The target is a phosphopantetheine-binding protein from Pseudomonas.

Target sequence: MAIVLEREVIEEFLLESLADLLEVPATELATDVAFDRYGIDSASVVELTAKLQTLVGRKLDATLLYDHPTIETLSTYLASDGE

Starting antibody Fv, with VH and VL each numbered sequentially: VH: QVQLVQSGAEVKKPGSSVKVSCKASGGTYPYYRIGWVRQAPGQGLEWVGSVQNITGITNYARKFQGRVTITADKSSNIAYMELTSLRFEDTAVYYCAREGFFLRRRGTGHRGRYLDVWGQGTTVTVSS VL: QSALTQPPSASGSPGQSVTISCTGTYNDVGDLDYVSWYQQHAGKVPKLMIFEVSKRPSGVPDRFSGSKSGNTASLTVSGLQAEDEADYYCSSFDDYNRHIVFGGGTKLTVL

Backbone model:
């Protein structure tokens, strides 16, 4: 049985994690801006993906942040397709 | 529903440490934040800090930075708050509480948090 | 920084309405848009009464209401009852510092 998180939970997690990685307040982030606009490096992408896998409790595709490149699109995807 | 049950009362000497536990029971505990709030006798509520149970990310009130460590053990559903170098003014009831949140719907990172489920409190008395 | 100011006390007679204020000076996030209110009876744990300025959790009577105007949030207790006698705290989230902040509390006395 798959566990599906609410979109708002995933969005909060992404805001907190990205703010931590960038060392900025979450209020400086926008949920509709692509991750690469924030200049995150490949190590940070791997770390964020690993934290997301822990959160959702399943393996995630290597192309995840490419396919869903903003907090808004990624959280929507993960909430609707948690399988 | 979800309950938070804390460890029992502690009597400590100045300069020592205390570690208070907070166990979640009665529900599913895969994803939340546990905050810690203290209340000295006759005083108001004072937020100490919090931990996100999945990432381990902590936030500490500036007043406690360097003396507090908050952790979460996901496998046991227990969060801990450890306060070191205790002083007489650390005498208080220490509550754990689950931090809920909400987001503005305008594509921004603006967030609110609130404390929806509270533990029963743990009295810590610092005396010589 | 604790930037939430509450009156230290308030009072009313049974059946009246009482309003408790919470004034903020830390306002970069739209001043108290995230306000929550807590009730604490003497010797008891706090209980969430209002969140997101005006929303009530399940089980909180509708005689408890919240609002805000500018940098002041308000808790109104209508139809005052003896069991409403308690301390009331406002709270907000300082997202810049990632801190929860409490007001100093208001002791509500039912006369």
């Amino acid at each position: 049985m798959a566990i599906v998180l609410e979109r708002e939970v995933i969005e909060e997690f992404l805001l907190e994690s990205l703010a931590d990685l960038l060392e900025v307040p979450a209020t400086e982030l926008a949920t509709d801006v692509a991750f690469d606009r924030y200049g995150i490096d490949s190590a940070s992408v791997v770390e964020l993906t690993a934290k997301l896998q822990t959160l959702v409790g399943r393996k995630l595709d290597a192309t995840l942040l490419y396919d869903h490149p903003t907090i808004e699109t990624l959280s929507t995807y993960l909430a609707s397709d948690g399988e | 529903q979800v309950q938070l049950v804390q460890s029992g009362a502690e009597v400590k000497k100045p300069g020592s440490s205390v570690k208070v536990s907070c166990k979640a029971s009665g529900g599913t505990y895969p994803y939340y934040r546990i905050g810690w709030v203290r209340q000295a006798p006759g005083q108001g509520l004072e937020w100490v800090g919090s931990v996100q149970n999945i990432t381990g990310i902590t936030n500490y009130a500036r007043k406690f930075q360097g003396r507090v460590t908050i952790t979460a053990d996901k496998s046991s559903n227990i969060a801990y708050m450890e306060l070191t170098s205790l002083r007489f003014e650390d005498t208080a009831v220490y509550y754990c509480a689950r931090e809920g949140f909400f987001l503005r719907r305008r594509g921004t990172g603006h967030r609110g948090r609130y404390l929806d489920v509270w533990g029963q409190g743990t009295t810590v008395t610092v005396s010589s | 920084q604790s930037a939430l100011t509450q009156p230290p006390s308030a009072s009313g007679s049974p059946g009246q309405s009482v309003t408790i204020s919470c004034t903020g000076t830390y306002n970069d996030v739209g001043d108290l848009d995230y306000v929550s209110w807590y009730q604490q009876h003497a010797g008891k744990v706090p209980k969430l009464m209002i969140f997101e300025v005006s929303k009530r959790p399940s089980g909180v009577p509708d005689r408890f209401s919240g609002s805000k105007s500018g940098n002041t949030a308000s808790l109104t207790v209508s139809g005052l009852q003896a069991e409403d006698e308690a301390d009331y705290y406002c709270s907000s989230f300082d997202d810049y510092n990632r801190h929860i902040v409490f007001g100093g509390g208001t002791k509500l006395t039912v006369l």

Every structure and effect on binding described here comes from computation, not experiment.

Are VH G109F and VL D95S worth making? Prediction: probably not; binding falls.

In the starting design, our reference, CDR-H3 G109 hydrogen-bonds backbone to backbone with target L29, and CDR-L3 D95 rests against target T27. The variant has no reliable pose. Phenylalanine may crowd that close backbone approach, but either edit could be responsible.

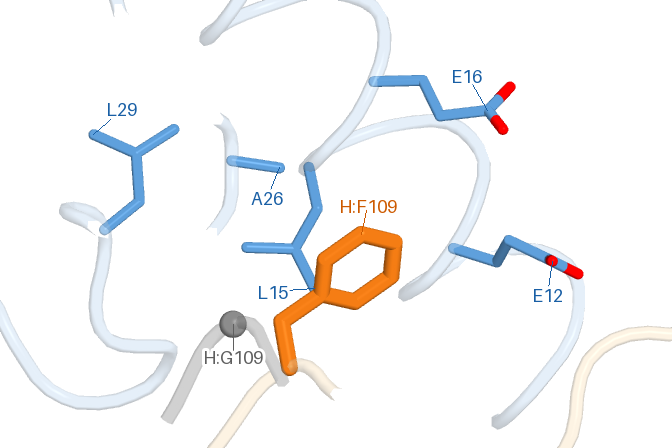
VH G109F near target L15, A26 and L29, with the old side chain gray, the new one orange and target residues blue. In every panel, a dashed line is a polar contact in that particular model; the description keeps to bonds found in a majority of the models.

What does VH I57V do to the interaction? Prediction: nothing notable; it holds.

In CDR-H2, I57 lies against target E16, which the shorter valine only grazes. VH R111 loses its salt bridge to E16 and contact with target L15, while VL D95 reaches target A26. The reference stays.

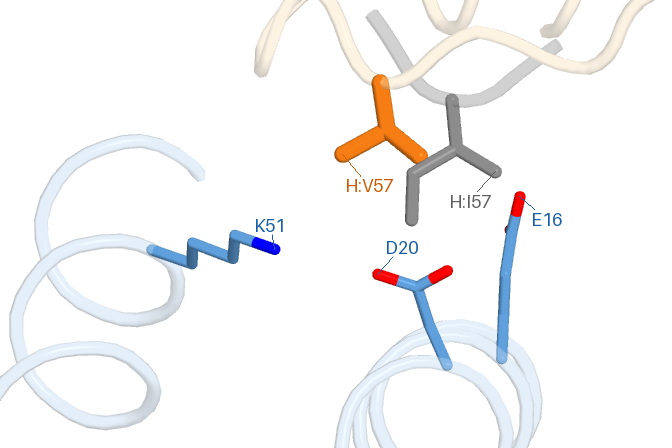
VH I57V with target E16, D20 and K51.

Do VH Y29S and Q52E loosen the binder's hold? Prediction: no, it becomes firmer.

Position 29, in CDR-H1, has no steady target contact before or after. In CDR-H2, Q52 has none either, and E52 just brushes target F13. VH I57 and R111 lose their packing on target E16 and L15, respectively. The contacts do not explain the gain, but both edits enter the reference.

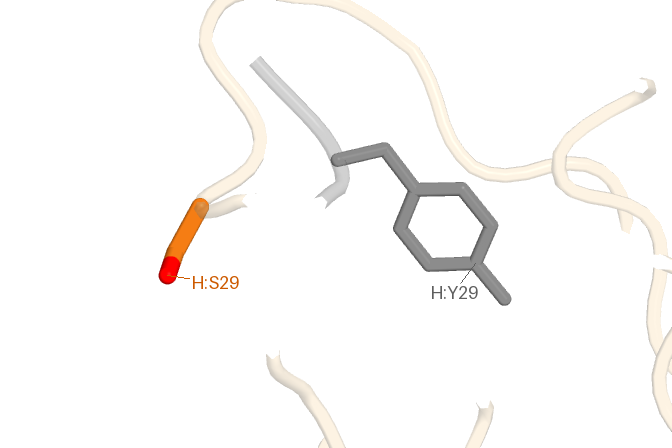
VH Y29S, with the old binder laid onto the new pose and no target residue close enough to draw.

Is VL Y96K likely to hurt the interaction? Prediction: no, it should help.

The CDR-L3 tyrosine sits against target P25, whereas lysine makes only glancing contact. A positive charge may suit this acidic target, although no new salt bridge appears. This variant becomes the reference.

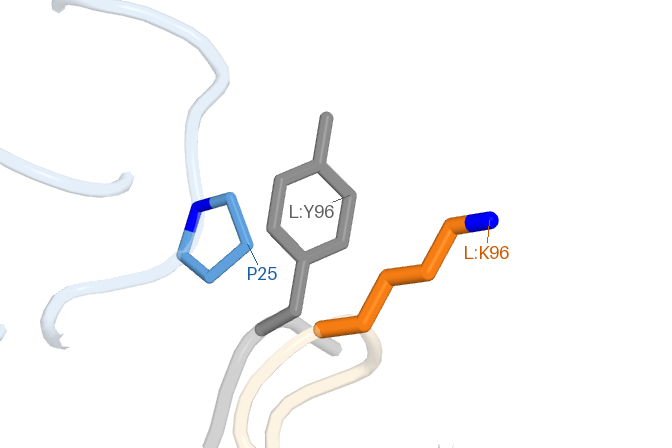
VL Y96K beside target P25, with the old binder laid onto the new pose.

True or false: VH I57Q with F102V favors binding over the reference. Prediction: true.

I57 now packs against target F13 and K51. Glutamine instead hydrogen-bonds to target S17 and K51, plausibly a better match for these polar side chains. Position 102, in CDR-H3, has no steady contact either way. VH N59 loses a hydrogen bond to target E16, and VH R111 its packing on target E12. Both edits are carried forward, their shares unresolved.

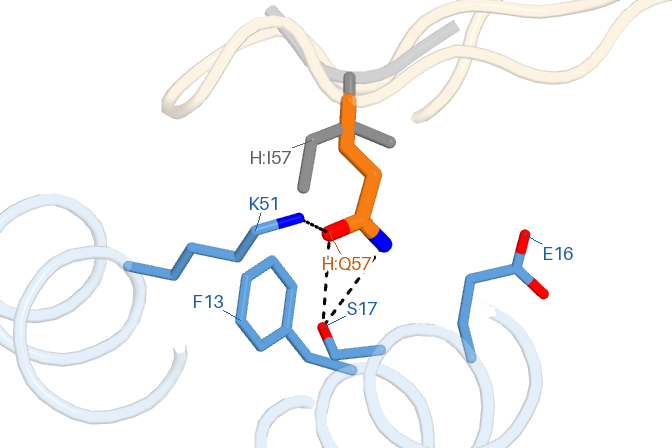
VH I57Q with target F13, E16, S17 and K51.

Is VH T55S worth making? Prediction: probably not; binding drops.

This CDR-H2 threonine touches target F13, T54 and L55, while serine keeps only F13. The missing methyl group probably helps fill this largely nonpolar patch. T55 stays.

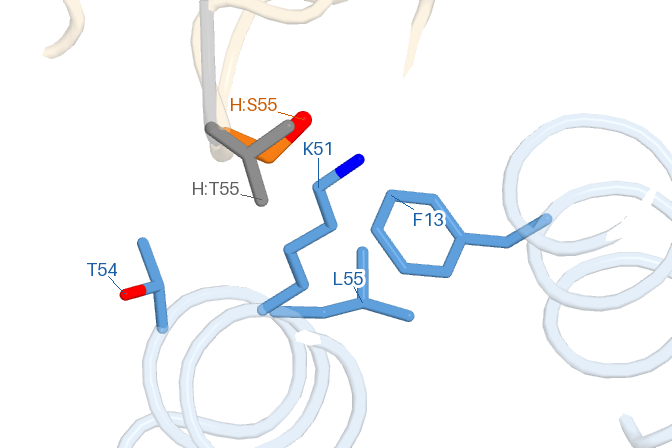
VH T55S with target F13, T54 and L55.

What does VH R111Y do to the interaction? Prediction: it loosens it.

In CDR-H3, R111 forms salt bridges with target E12 and E16 and packs against target L15 and A26. Tyrosine keeps the packing and hydrogen-bonds to E16, but cannot pair charges, a likely cost. Among other shifts, VH F101 trades target E8 and V9 for L15, and VH Q57 loses target S17. R111 stays.

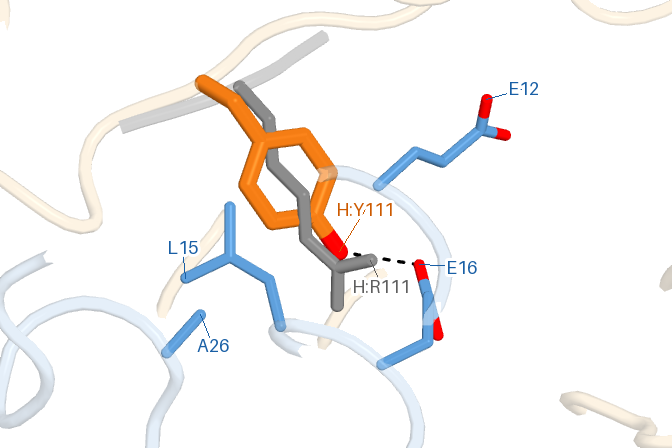
VH R111Y with target E12, L15, E16 and A26.

Does VH N59Y reduce the binder's hold? Prediction: yes, sharply.

N59, in CDR-H2, only skims target E16, yet with tyrosine no dependable pose emerges. There may be too little room for a ring here. The reference stands.

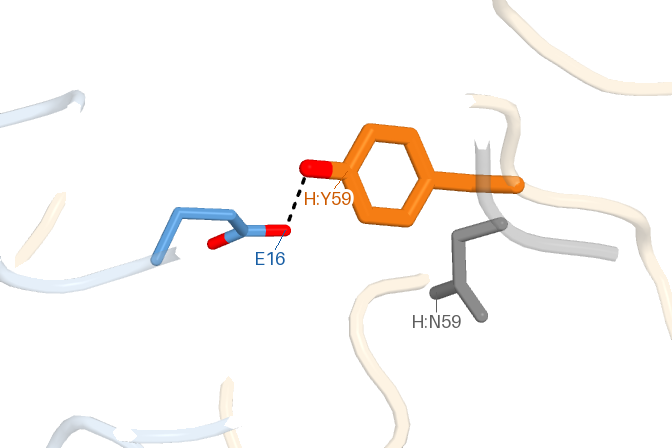
VH N59Y beside target E16.

Are VH P30V and Q57I likely to hurt the interaction? Prediction: yes, they likely do.

At CDR-H1 position 30, both proline and valine contact target I3. Isoleucine at 57 trades the hydrogen bonds to target S17 and K51 for packing on F13 and K51, while VH N59 regains its bond to target E16. The lost bonds are the natural suspect, though this pair alone cannot settle it. Neither edit is kept.

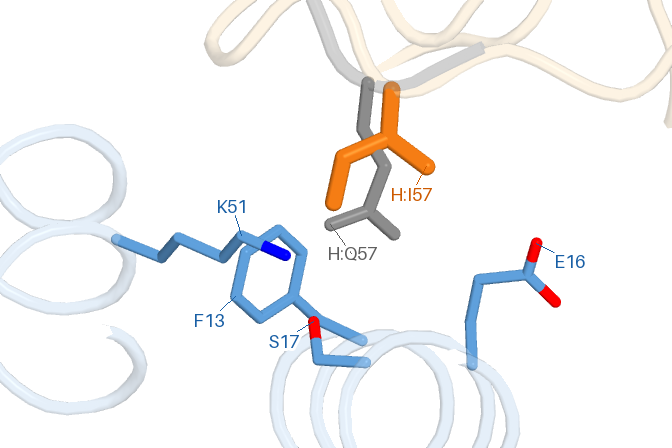
VH Q57I with target F13, S17 and K51.

True or false: VH P30V alone favors binding over the reference. Prediction: false; binding is about the same.

Valine preserves proline's nonpolar contact with target I3. This points to Q57I as the cause of the previous variant's loss, and supports a polar side chain there. P30 remains.

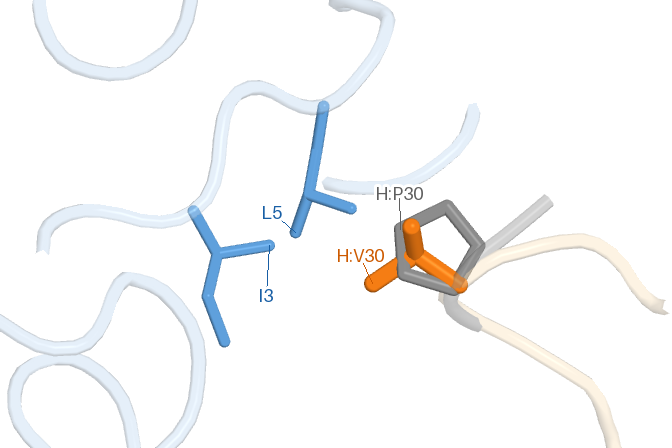
VH P30V with target I3 and L5.

Are VH F101N and VL R98K worth making? Prediction: no; binding falls steeply.

CDR-H3 F101 lies across target E8, V9 and E12, and CDR-L3 R98 forms salt bridges with target E16 and D20. Asparagine gives up the broad ring, while lysine keeps the charge but offers fewer hydrogen-bond donors. The variant has no trustworthy pose, so the blame cannot be divided. Both edits are dropped.

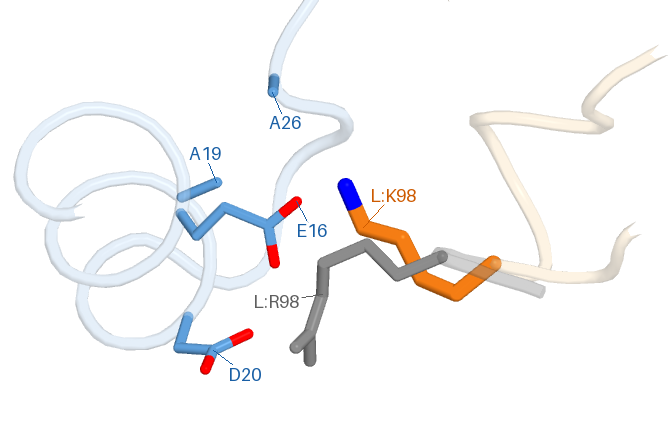
VL R98K with target E16, A19, D20 and A26.

What do VH E52Q and Q57I do to the interaction? Prediction: they loosen it greatly.

E52 lightly touches target F13 and L55, and Q57 bonds to target S17 and K51. Reverting both leaves no convincing pose. Since Q57I costs less when paired with P30V, E52 may matter more than its faint contacts suggest. The reference keeps both residues.

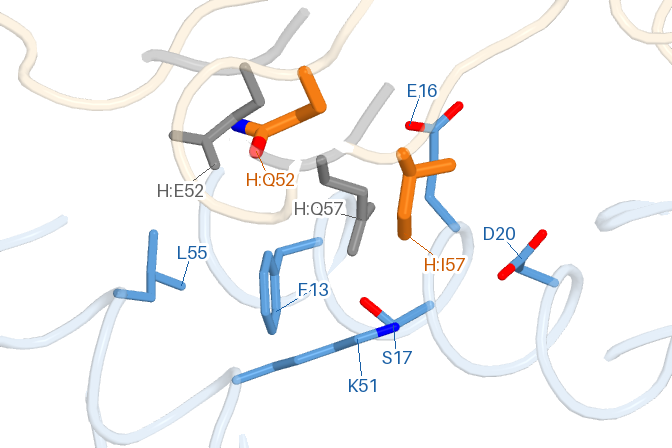
VH E52Q and Q57I with target F13, S17, K51 and L55.

Do VH T55Y and L103H reduce the binder's hold? Prediction: yes, by a wide margin.

Tyrosine keeps target F13 and T54 and gains packing and a backbone hydrogen bond at K51, but loses L55. In CDR-H3, histidine keeps leucine's contacts with target E11 and E12 but exchanges E8 for L15. VH I54 also loses target L55, VH Q57 loses S17, and VH F101 loses E8. The new rings may displace their neighbors, and neither is kept.

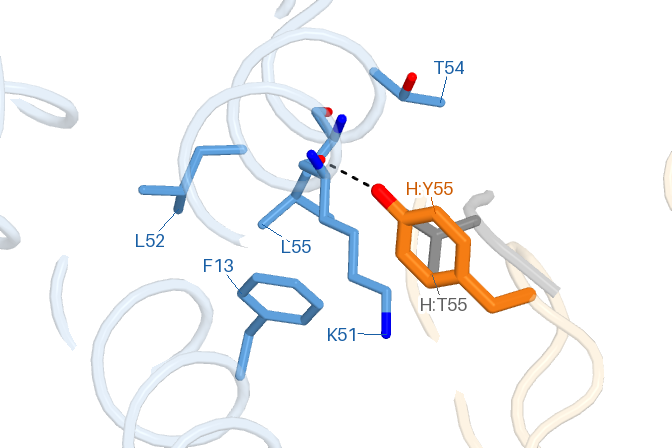
VH T55Y with target F13, K51, T54 and L55.

Are VH Y31M and VL D95I likely to hurt the interaction? Prediction: yes, severely.

In CDR-H1, methionine retains tyrosine's contacts with target V9 and L55 and adds F13. Isoleucine retains aspartate's packing on target A26 and T27 but cannot make its hydrogen bond to the A26 backbone. VH H110 loses target T27, and VL R98 its packing on target D20. The lost bond, the lost ring or both may be responsible. The reference is unchanged.

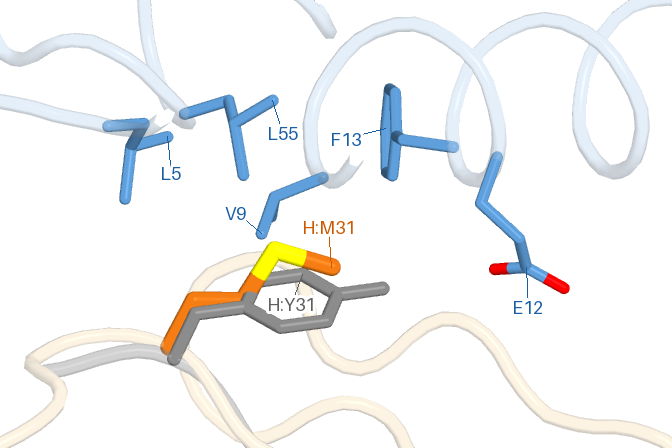
VH Y31M with target V9, F13 and L55.

True or false: VH I54T favors binding over the reference. Prediction: false; it disfavors binding.

This CDR-H2 isoleucine spans target I3, T54 and L55, whereas threonine reaches only L55. A smaller, more polar side chain probably covers this hydrophobic patch less well. I54 stays.

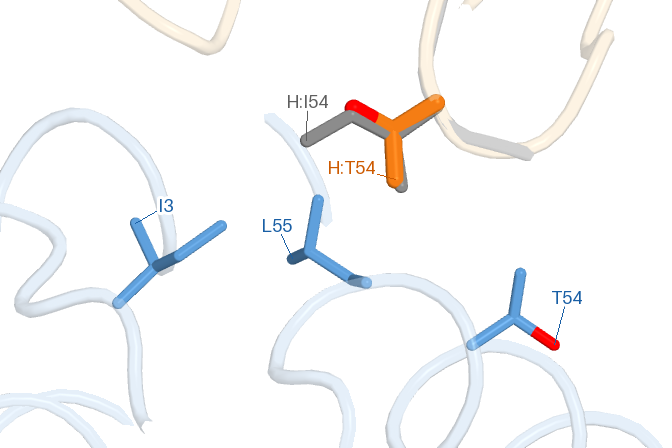
VH I54T with target I3, T54 and L55.

Are VH Y31G and R113F worth making? Prediction: no; binding declines steeply.

Glycine removes the ring that rests on target V9 and L55. Phenylalanine removes the CDR-H3 charge that pairs with target E12 and E16. Either loss could explain why no credible pose results, and both edits are discarded.

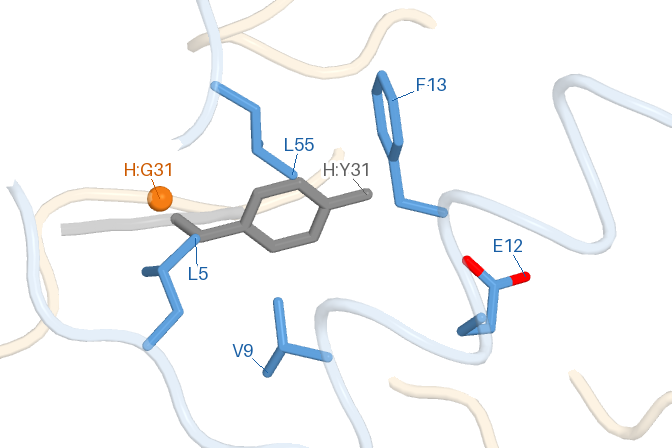
VH Y31G near target V9, F13 and L55, with the variant laid onto the earlier design's pose.

What do VH F101G and H110R do to the interaction? Prediction: they weaken it greatly.

F101 covers target E8, V9 and E12, and CDR-H3 H110 leans on target T27. The variant cannot be placed reliably. Both variants lacking F101 fare this way, suggesting that its ring matters, though each carries a second edit. The reference stands.

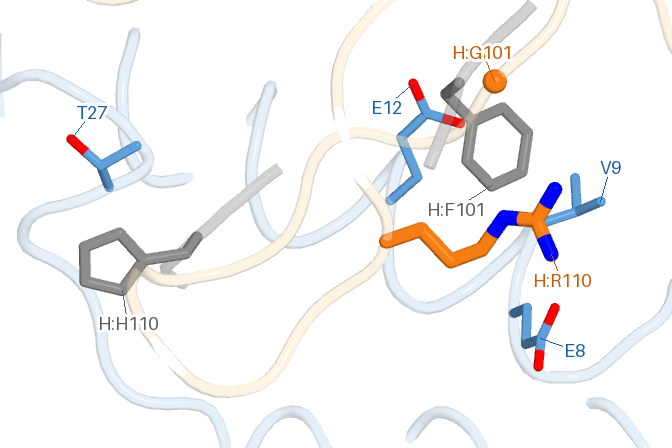
VH F101G and H110R with target E8, V9, E12 and T27.

The best design overall carries VH Y29S, Q52E, I57Q and F102V with VL Y96K. It is predicted to bind far better than the start, with a confidently modelled interface.

Final sequence: VH: QVQLVQSGAEVKKPGSSVKVSCKASGGTSPYYRIGWVRQAPGQGLEWVGSVENITGQTNYARKFQGRVTITADKSSNIAYMELTSLRFEDTAVYYCAREGFVLRRRGTGHRGRYLDVWGQGTTVTVSS VL: QSALTQPPSASGSPGQSVTISCTGTYNDVGDLDYVSWYQQHAGKVPKLMIFEVSKRPSGVPDRFSGSKSGNTASLTVSGLQAEDEADYYCSSFDDKNRHIVFGGGTKLTVL

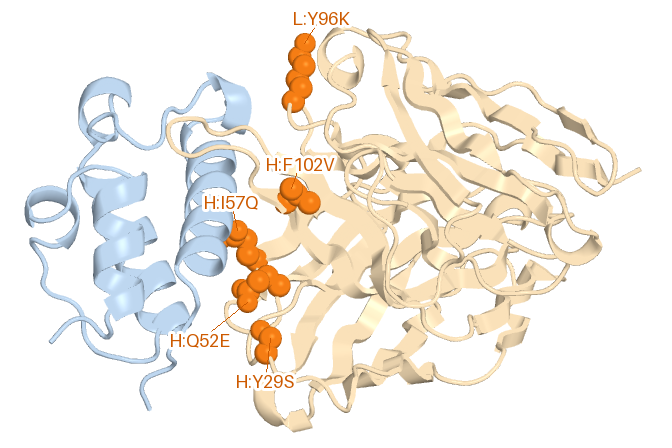
The whole final complex, with the target pale blue, the binder pale orange and side chains that differ from the start as orange spheres.

What, then, does this target want? The predictions favor positive charge facing its E12, E16 and D20, supplied by VH R111, VH R113 and VL R98, with the clearest evidence for R111. They favor nonpolar cover over target I3, V9, F13, T54 and L55, from VH Y31, I54 and the methyl-bearing T55, and a hydrogen-bonding VH Q57 beside target S17 and K51.

The favored design also lays VH F101 and L103 along the helix around target E8 to E12, and bonds to the backbone of target A26, L29 and T31 through VL D95, VH G109 and VH G107, respectively. None of these is tested alone. Lysine is preferred to tyrosine at VL 96, VH E52 seems worth keeping, and VH 30 accepts proline or valine.

The predictions argue against shrinking VH 54 or 55, replacing the VH 111 arginine with tyrosine, returning isoleucine to VH 57, or putting a bulky ring at VH 59.